Designing an antibody against aminoglycoside phosphotransferase

The target is a bacterial aminoglycoside phosphotransferase: MNLGEPMAKGNTAEIYLYDNKIVKLFKEYLPGTESMNEAKKQKYAYSCGLPVPNVFEVTKIHDRQAIIMEYVKGVS

The starting antibody Fv, numbered sequentially along each chain, is: VH: EVQLVESGGGLVQPGGSLRLSCAASGFTFSNSYIHWVRQSPGKGLEWVARIFPEPSFIRYADSVKGRFTISADTSKNTAYLQMNSLRAEDTAIYYCSRPEYSRGRDLDYWGQGTLVTVSS VL: DIQMTQSPILLSASVGDRVTITCRASQDIFFELAWYQQRTNGSPRLLIYSANKLHSGVPSRFSGSRSGTDFTLTISSLQPEDIADYYCQQDDLTSYTFGAGTKVEIK

Predicted starting complex, target first:
Amino acid sequence: MNLGEPMAKGNTAEIYLYDNKIVKLFKEYLPGTESMNEAKKQKYAYSCGLPVPNVFEVTKIHDRQAIIMEYVKGVS
Amino acid sequence: EVQLVESGGGLVQPGGSLRLSCAASGFTFSNSYIHWVRQSPGKGLEWVARIFPEPSFIRYADSVKGRFTISADTSKNTAYLQMNSLRAEDTAIYYCSRPEYSRGRDLDYWGQGTLVTVSS
Amino acid sequence: DIQMTQSPILLSASVGDRVTITCRASQDIFFELAWYQQRTNGSPRLLIYSANKLHSGVPSRFSGSRSGTDFTLTISSLQPEDIADYYCQQDDLTSYTFGAGTKVEIK
């Protein structure tokens, strides 16, 4: 999977737009459970009606933790 | 309305193969998981596999890895389960199921199922 | 590798009784548990998602709760139409695992 250039970078993760979905790619130094824990909390928040993206998948891309989630376009 | 219709079940000998189909309508196929879940007498429900069509993300239950292949054809709004090296313990009613997009990952919609019998 | 231990296997109760069904996860799954009902000759029906959220169209006599790795489905007043098999299901975002099921019948 070739993600191209990130649309955002932070200390803990990089954000990519890929095939109309968001890929959050976690930095290697983070604990191996980081993406799963974050995704579970986000999934729960989504189910409660909070304005967060829906979580589609938790996976690894080139041995780095990743979350695949909904691309929420601007309100139109 | 959301509809899921399974087909392709039947009687097959151990070691044989079958291909199940799940025809979907009433939703945007590429933005939803499709799952296969089977139910056998005495064992209840067992999740088998899931696919998210685009980009393609696939997961299998350990009991079927290497023998079953899930796939999707977005032009036909159809998911498939190719079952190879079938065993007696694969005998079950096979359901396809999908979550409501807004709710994420819970299995909101279920087909009526198709029966697979593996017997010599 | 998460196991869901569901109990009881068989539950006999009278109409109007409060009944409870439990599932225990082998490790912490937060709130990632759903409950399904399956009537004879029917497909499964989602009742509860995220451990304690009532699915649309499900009667309010159904409720779910969590205490650590222990999850409970409660029917506050059992009705004849609640005769069914009930399954818990975890979604740990890698795989789904169902409990073995609970058959509920009227005694």

Every structure and binding outcome here is computed, not measured.

1. What does phenylalanine in place of heavy-chain Tyr101 do? Predicted binding is essentially unchanged, and the starting design remains the reference, the best design so far. Either ring at this CDR-H3 position rests on target Phe56, so the hydroxyl appears to add little in this pose.

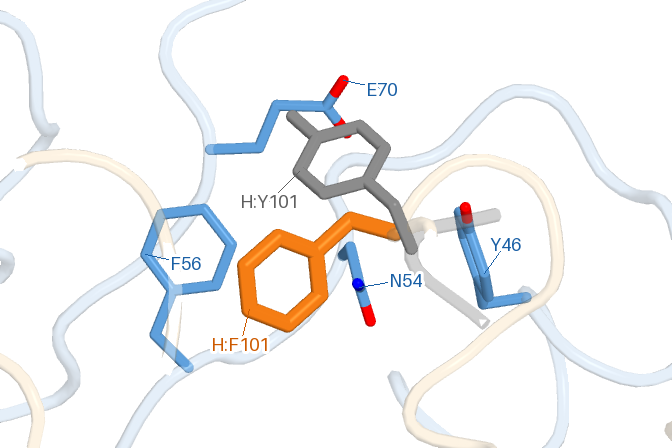
Phenylalanine (orange) in place of heavy-chain Tyr101 (gray), with target Tyr46, Asn54, Phe56 and Glu70 in blue. Here and below, any dashes link polar atoms that lie close in one sampled model; a bond that most other predictions lack is treated as absent in the text.

2. What about glutamine in place of heavy-chain Pro99, alanine in place of light-chain Glu32 and glycine in place of light-chain Leu93? This mutant is expected to be a weaker binder and is dropped. In the reference, Pro99 has no consistent target contact, Glu32 forms a salt bridge with target Lys43, and Leu93 lies against the target helix at Met36, Ala39, Lys40 and Lys43. Glycine would give up that packing, but the mutant cannot be placed reliably, so the cause is uncertain.

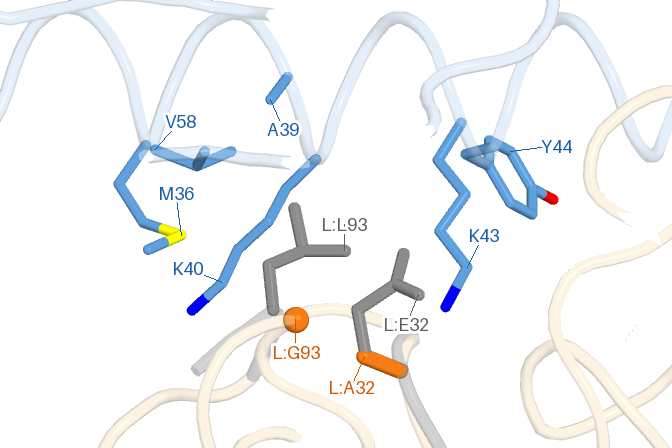
Glycine in place of light-chain Leu93 and alanine in place of light-chain Glu32, overlaid on the earlier pose beside target Met36, Lys40 and Lys43.

3. How does alanine in place of light-chain Glu32 fare alone? Predicted binding is improved, making this the reference. The CDR-L1 residue trades its salt bridge to target Lys43 for packing against target Tyr44. Heavy-chain Tyr101 gains contacts with target Asn20 and Lys21, while heavy-chain Arg105 replaces heavy-chain Tyr33 against target Phe56. The small side chain seems to let the antibody settle differently, and the previous loss probably involves the other substitutions.

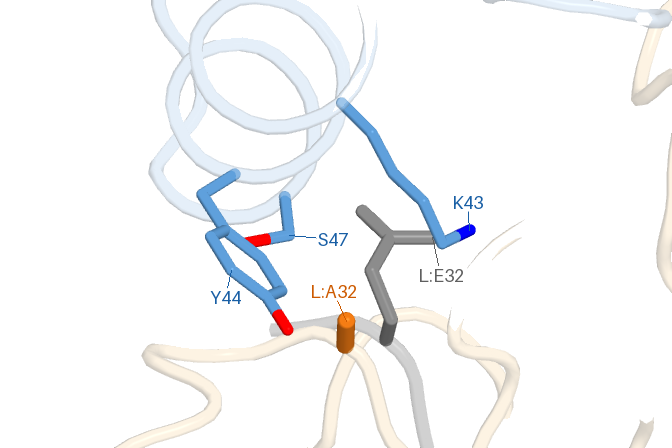
Alanine in place of light-chain Glu32, with the old binder overlaid on the new pose beside target Lys43, Tyr44 and Ser47.

4. What follows from tyrosine in place of light-chain Ile29 and tryptophan in place of light-chain Phe30? The pair is expected to reduce affinity and is not kept. In the reference CDR-L1, Ile29 grazes target Tyr44 and Ser47, and Phe30 sits against target Tyr44 and Cys48. Larger rings may crowd this helix or distort the loop, though there is no trustworthy pose to show it.

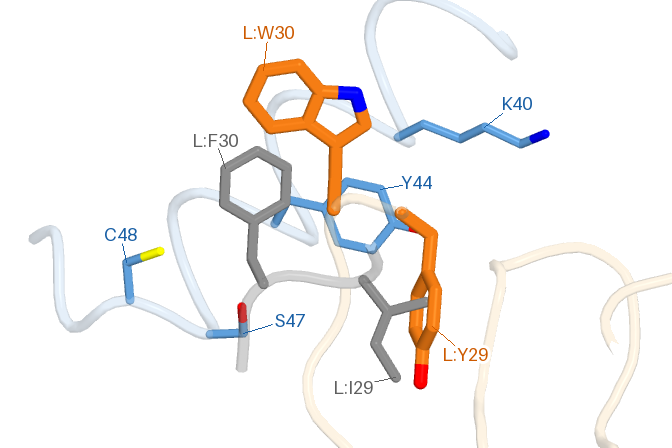
Tyrosine in place of light-chain Ile29 and tryptophan in place of light-chain Phe30, overlaid on the earlier pose beside target Tyr44, Ser47 and Cys48.

5. And valine in place of light-chain Phe30? Predicted binding is reduced, so phenylalanine stays. Valine still meets target Tyr44 and Cys48, so the contact partners do not explain the loss. A flat ring may cover them better than a short, branched side chain.

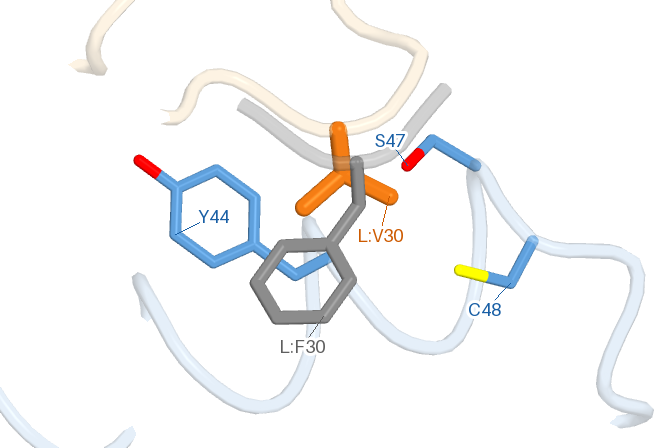
Valine in place of light-chain Phe30, near target Tyr44, Ser47 and Cys48.

6. What happens with aspartate in place of heavy-chain Tyr101 and methionine in place of light-chain Phe30? A weaker binder is expected, and the reference stands. Tyr101 hydrogen-bonds to the backbone of target Asn20 and leans on target Lys21 and Phe56, whereas aspartate only brushes Phe56. Methionine keeps the contacts with target Tyr44 and Cys48, and heavy-chain Asn31 picks up target Asp19. Losing the tyrosine ring is a plausible cause, but neither substitution is tested alone.

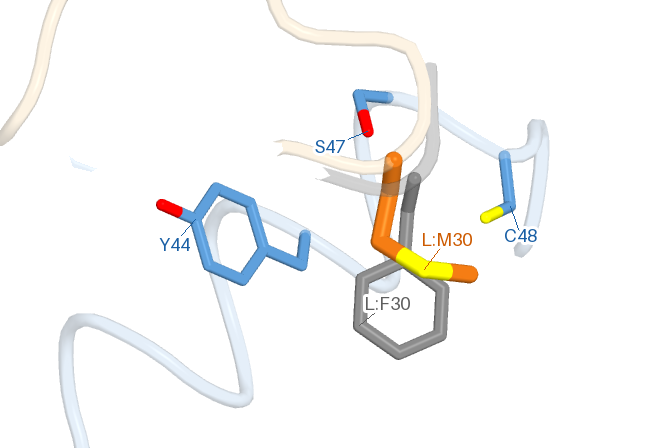
Methionine in place of light-chain Phe30, near target Tyr44, Ser47 and Cys48.

7. How does the design respond to serine in place of heavy-chain Arg105 and leucine in place of light-chain Ile29? Predicted binding is reduced, and both are discarded. Although it lies near the like charge of target Lys43, Arg105 in CDR-H3 packs against target Phe56 and hydrogen-bonds to its backbone. Serine loses those interactions, while leucine skims target Tyr44 and Ser47 much as isoleucine does. Arginine's reach may be worth the repulsion, though the leucine could also matter.

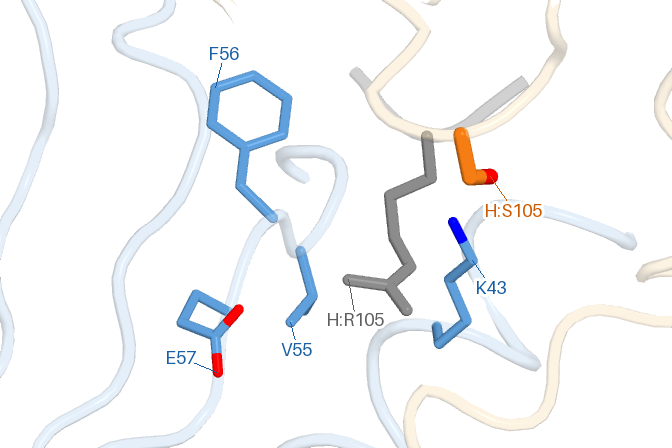
Serine in place of heavy-chain Arg105, near target Lys43, Val55, Phe56 and Glu57.

8. What comes of tryptophan in place of heavy-chain Pro55 and histidine in place of heavy-chain Gly104? Together they are expected to enhance affinity, and both enter the reference. In CDR-H2, tryptophan keeps proline's contacts with target Met1 and Tyr18 and extends to Ile68. Histidine, like the glycine it replaces, makes only glancing contact, and hydrogen bonds rearrange elsewhere. Fuller coverage of a hydrophobic patch is an appealing explanation, but the gain belongs to the pair.

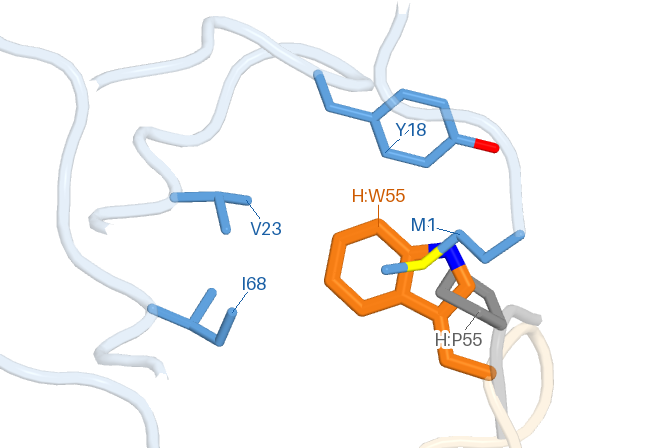
Tryptophan in place of heavy-chain Pro55, near target Met1, Tyr18, Val23 and Ile68.

9. What is the effect of threonine in place of heavy-chain Phe57? It is expected to reduce affinity and is set aside. This CDR-H2 ring lies against target Thr59 and Ile68. Threonine stays against Thr59 and adds a hydrogen bond to it, but loses Ile68. Here the new bond apparently does not repay the lost hydrophobic contact.

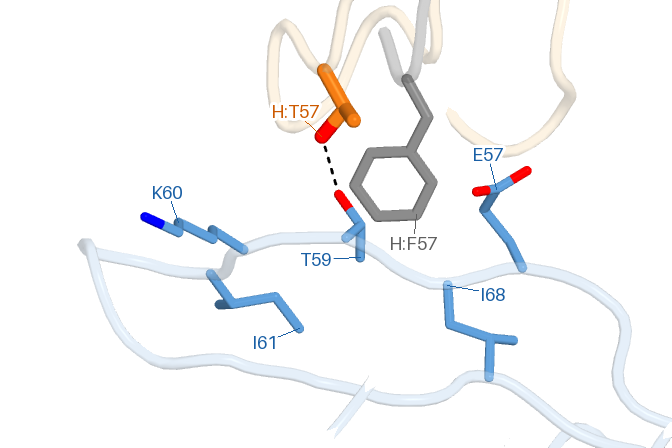
Threonine in place of heavy-chain Phe57, near target Glu57, Thr59, Ile61 and Ile68.

10. How about tyrosine in place of light-chain Phe31? Predicted binding is about the same, so the reference keeps phenylalanine. Both residues cover target Ser47 and Cys48 and hydrogen-bond to Ser47 through their own backbone. The added hydroxyl finds no evident partner.

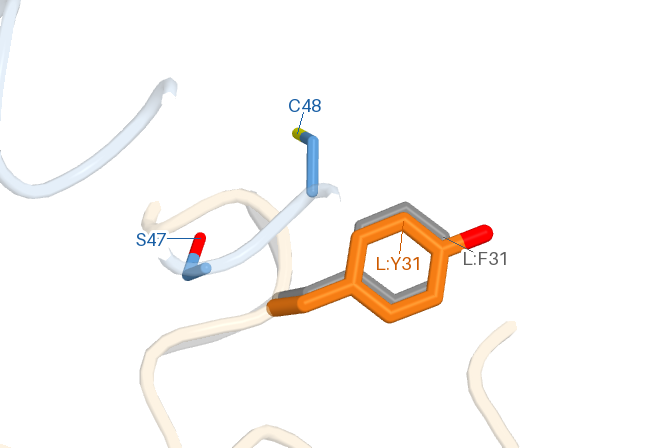
Tyrosine in place of light-chain Phe31, near target Ser47 and Cys48.

11. What do serine in place of heavy-chain Phe52 and valine in place of light-chain Thr94 bring? The mutant is expected to be a stronger binder and becomes the reference. In CDR-L3, valine turns a faint contact with target Met36 into real packing, as suits a nonpolar side chain beside methionine. Serine gives up the ring's contact with target Lys21, while heavy-chain Trp55 gains target Val23. Target Glu57 loses a hydrogen bond from heavy-chain Tyr33 and a salt bridge from heavy-chain Arg59. Better packing may outweigh these losses, but the two substitutions cannot be separated.

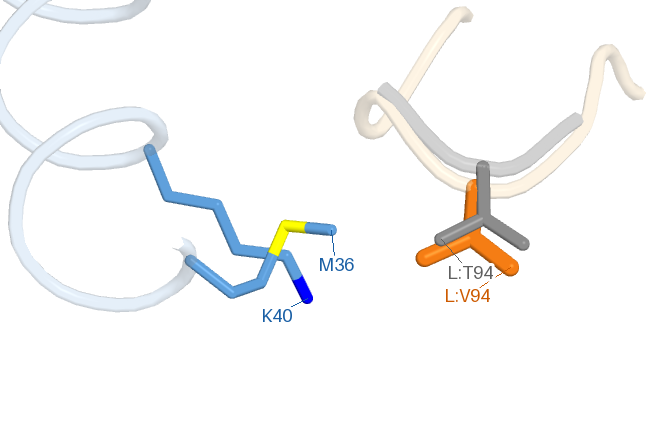
Valine in place of light-chain Thr94, near target Met36 and Lys40.

12. Where do leucine in place of heavy-chain Tyr33 and lysine in place of light-chain Ala32 lead? Predicted binding is greatly reduced, and neither is kept. In the reference, Tyr33 in CDR-H1 rests on target Glu57, and Ala32 on target Tyr44. A long, positive lysine could crowd that spot and repel target Lys43. This is conjecture, since the mutant has no dependable pose and leucine may contribute.

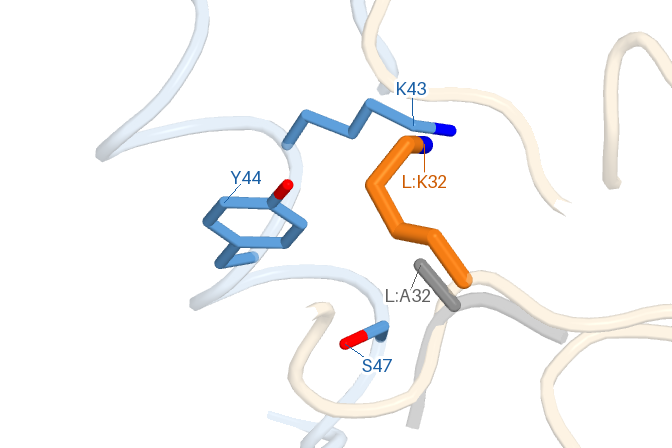
Lysine in place of light-chain Ala32, overlaid on the earlier pose beside target Lys43, Tyr44 and Ser47.

13. What does threonine in place of light-chain Ser50 do? Predicted affinity holds roughly level, and serine stays. The extra methyl group in CDR-L2 makes firmer contact with target Ser47, while heavy-chain Trp55 loses touch with target Ile61. The changes may offset each other.

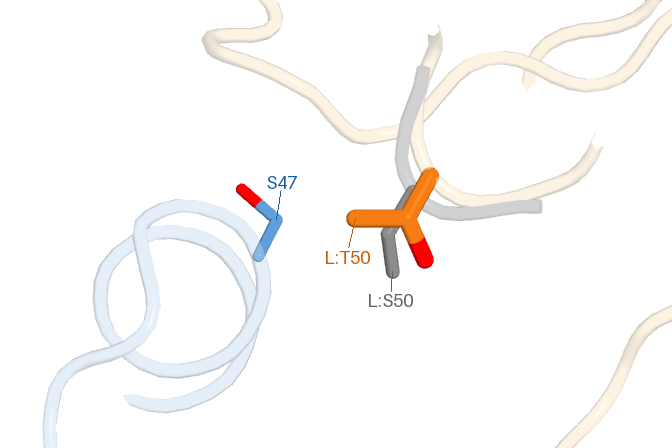
Threonine in place of light-chain Ser50, near target Ser47.

14. How does threonine in place of heavy-chain Phe57 fare in the current reference? Predicted binding is improved, and the substitution is carried forward. Phenylalanine now lies along target Glu57, Val58 and Thr59, while threonine keeps Glu57 and Thr59 and hydrogen-bonds to the latter. The background differs from mutant 9 by heavy-chain Ser52 and light-chain Val94, and the ring no longer packs against target Ile68. Removing it therefore probably costs less, letting the hydrogen bond pay off.

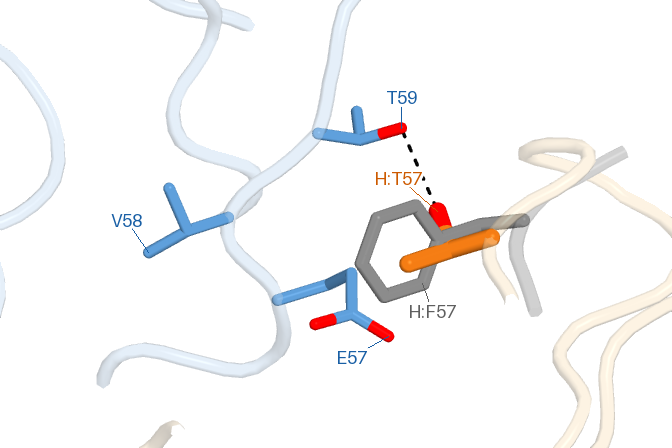
Threonine in place of heavy-chain Phe57, near target Glu57, Val58 and Thr59.

15. What results from serine in place of heavy-chain Tyr33, glycine in place of heavy-chain His104 and tyrosine in place of light-chain Phe31? The combination is expected to enhance affinity, and all three are adopted. Ser33 gives up tyrosine's contact with target Glu57, and heavy-chain Ser52 now touches and hydrogen-bonds to that glutamate, perhaps using the vacated space. Glycine, like histidine, only grazes target Asn54, and Tyr31 keeps phenylalanine's contacts. Tyr31 is neutral in mutant 10, which points toward the heavy-chain changes without isolating either.

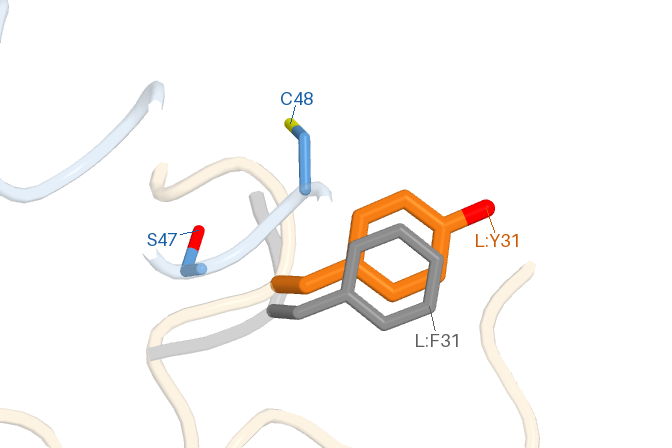
Tyrosine in place of light-chain Phe31, beside target Ser47 and Cys48.

Mutant 15 is the best design overall, with a confidently modelled interface and predicted binding far better than at the start: VH: EVQLVESGGGLVQPGGSLRLSCAASGFTFSNSSIHWVRQSPGKGLEWVARISPEWSTIRYADSVKGRFTISADTSKNTAYLQMNSLRAEDTAIYYCSRPEYSRGRDLDYWGQGTLVTVSS VL: DIQMTQSPILLSASVGDRVTITCRASQDIFYALAWYQQRTNGSPRLLIYSANKLHSGVPSRFSGSRSGTDFTLTISSLQPEDIADYYCQQDDLVSYTFGAGTKVEIK

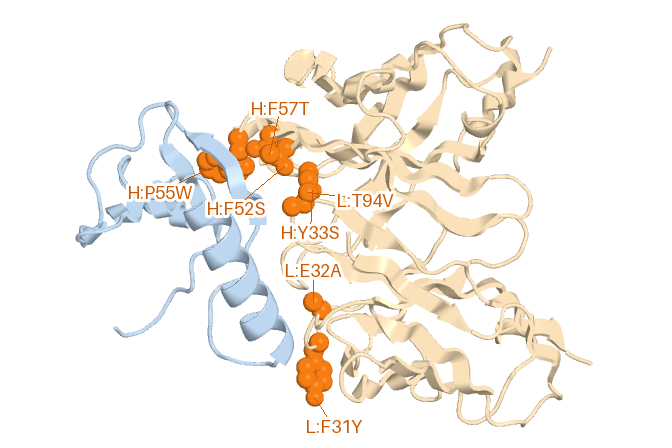
The final complex, with the target pale blue, the antibody pale orange and side chains that differ from the start as orange spheres.

Along the target helix from Met36 to Cys48, the predictions favor mostly nonpolar light-chain residues. Phe30 covers target Tyr44 and Cys48, either phenylalanine or tyrosine serves at position 31, and a small alanine suits position 32. Light-chain Leu93 spans target Met36 to Lys43, flanked by light-chain Val94 on Met36 and Asp91 on Lys43.

On the target's strands, the predictions favor a mix of large and small heavy-chain side chains. Trp55 covers the hydrophobic patch around target Tyr18, Val23, Ile61 and Ile68, while an aromatic ring at heavy-chain 101 and the long Arg105 engage target Phe56. The polar target residues Glu57 and Thr59 take polar partners: heavy-chain Arg50 and Ser52 for the first, and heavy-chain Thr57 for the second, with a small Ser33 apparently leaving room. Thr57 helps only in the later background, so its value depends on its surroundings.

The predictions disfavor glutamate at light-chain 32 and valine at light-chain 30. On the less certain evidence of combined substitutions, they also argue against lysine at light-chain 32, extra bulk at light-chain 29 and 30, and cutting back light-chain Leu93 or heavy-chain Tyr101 and Arg105.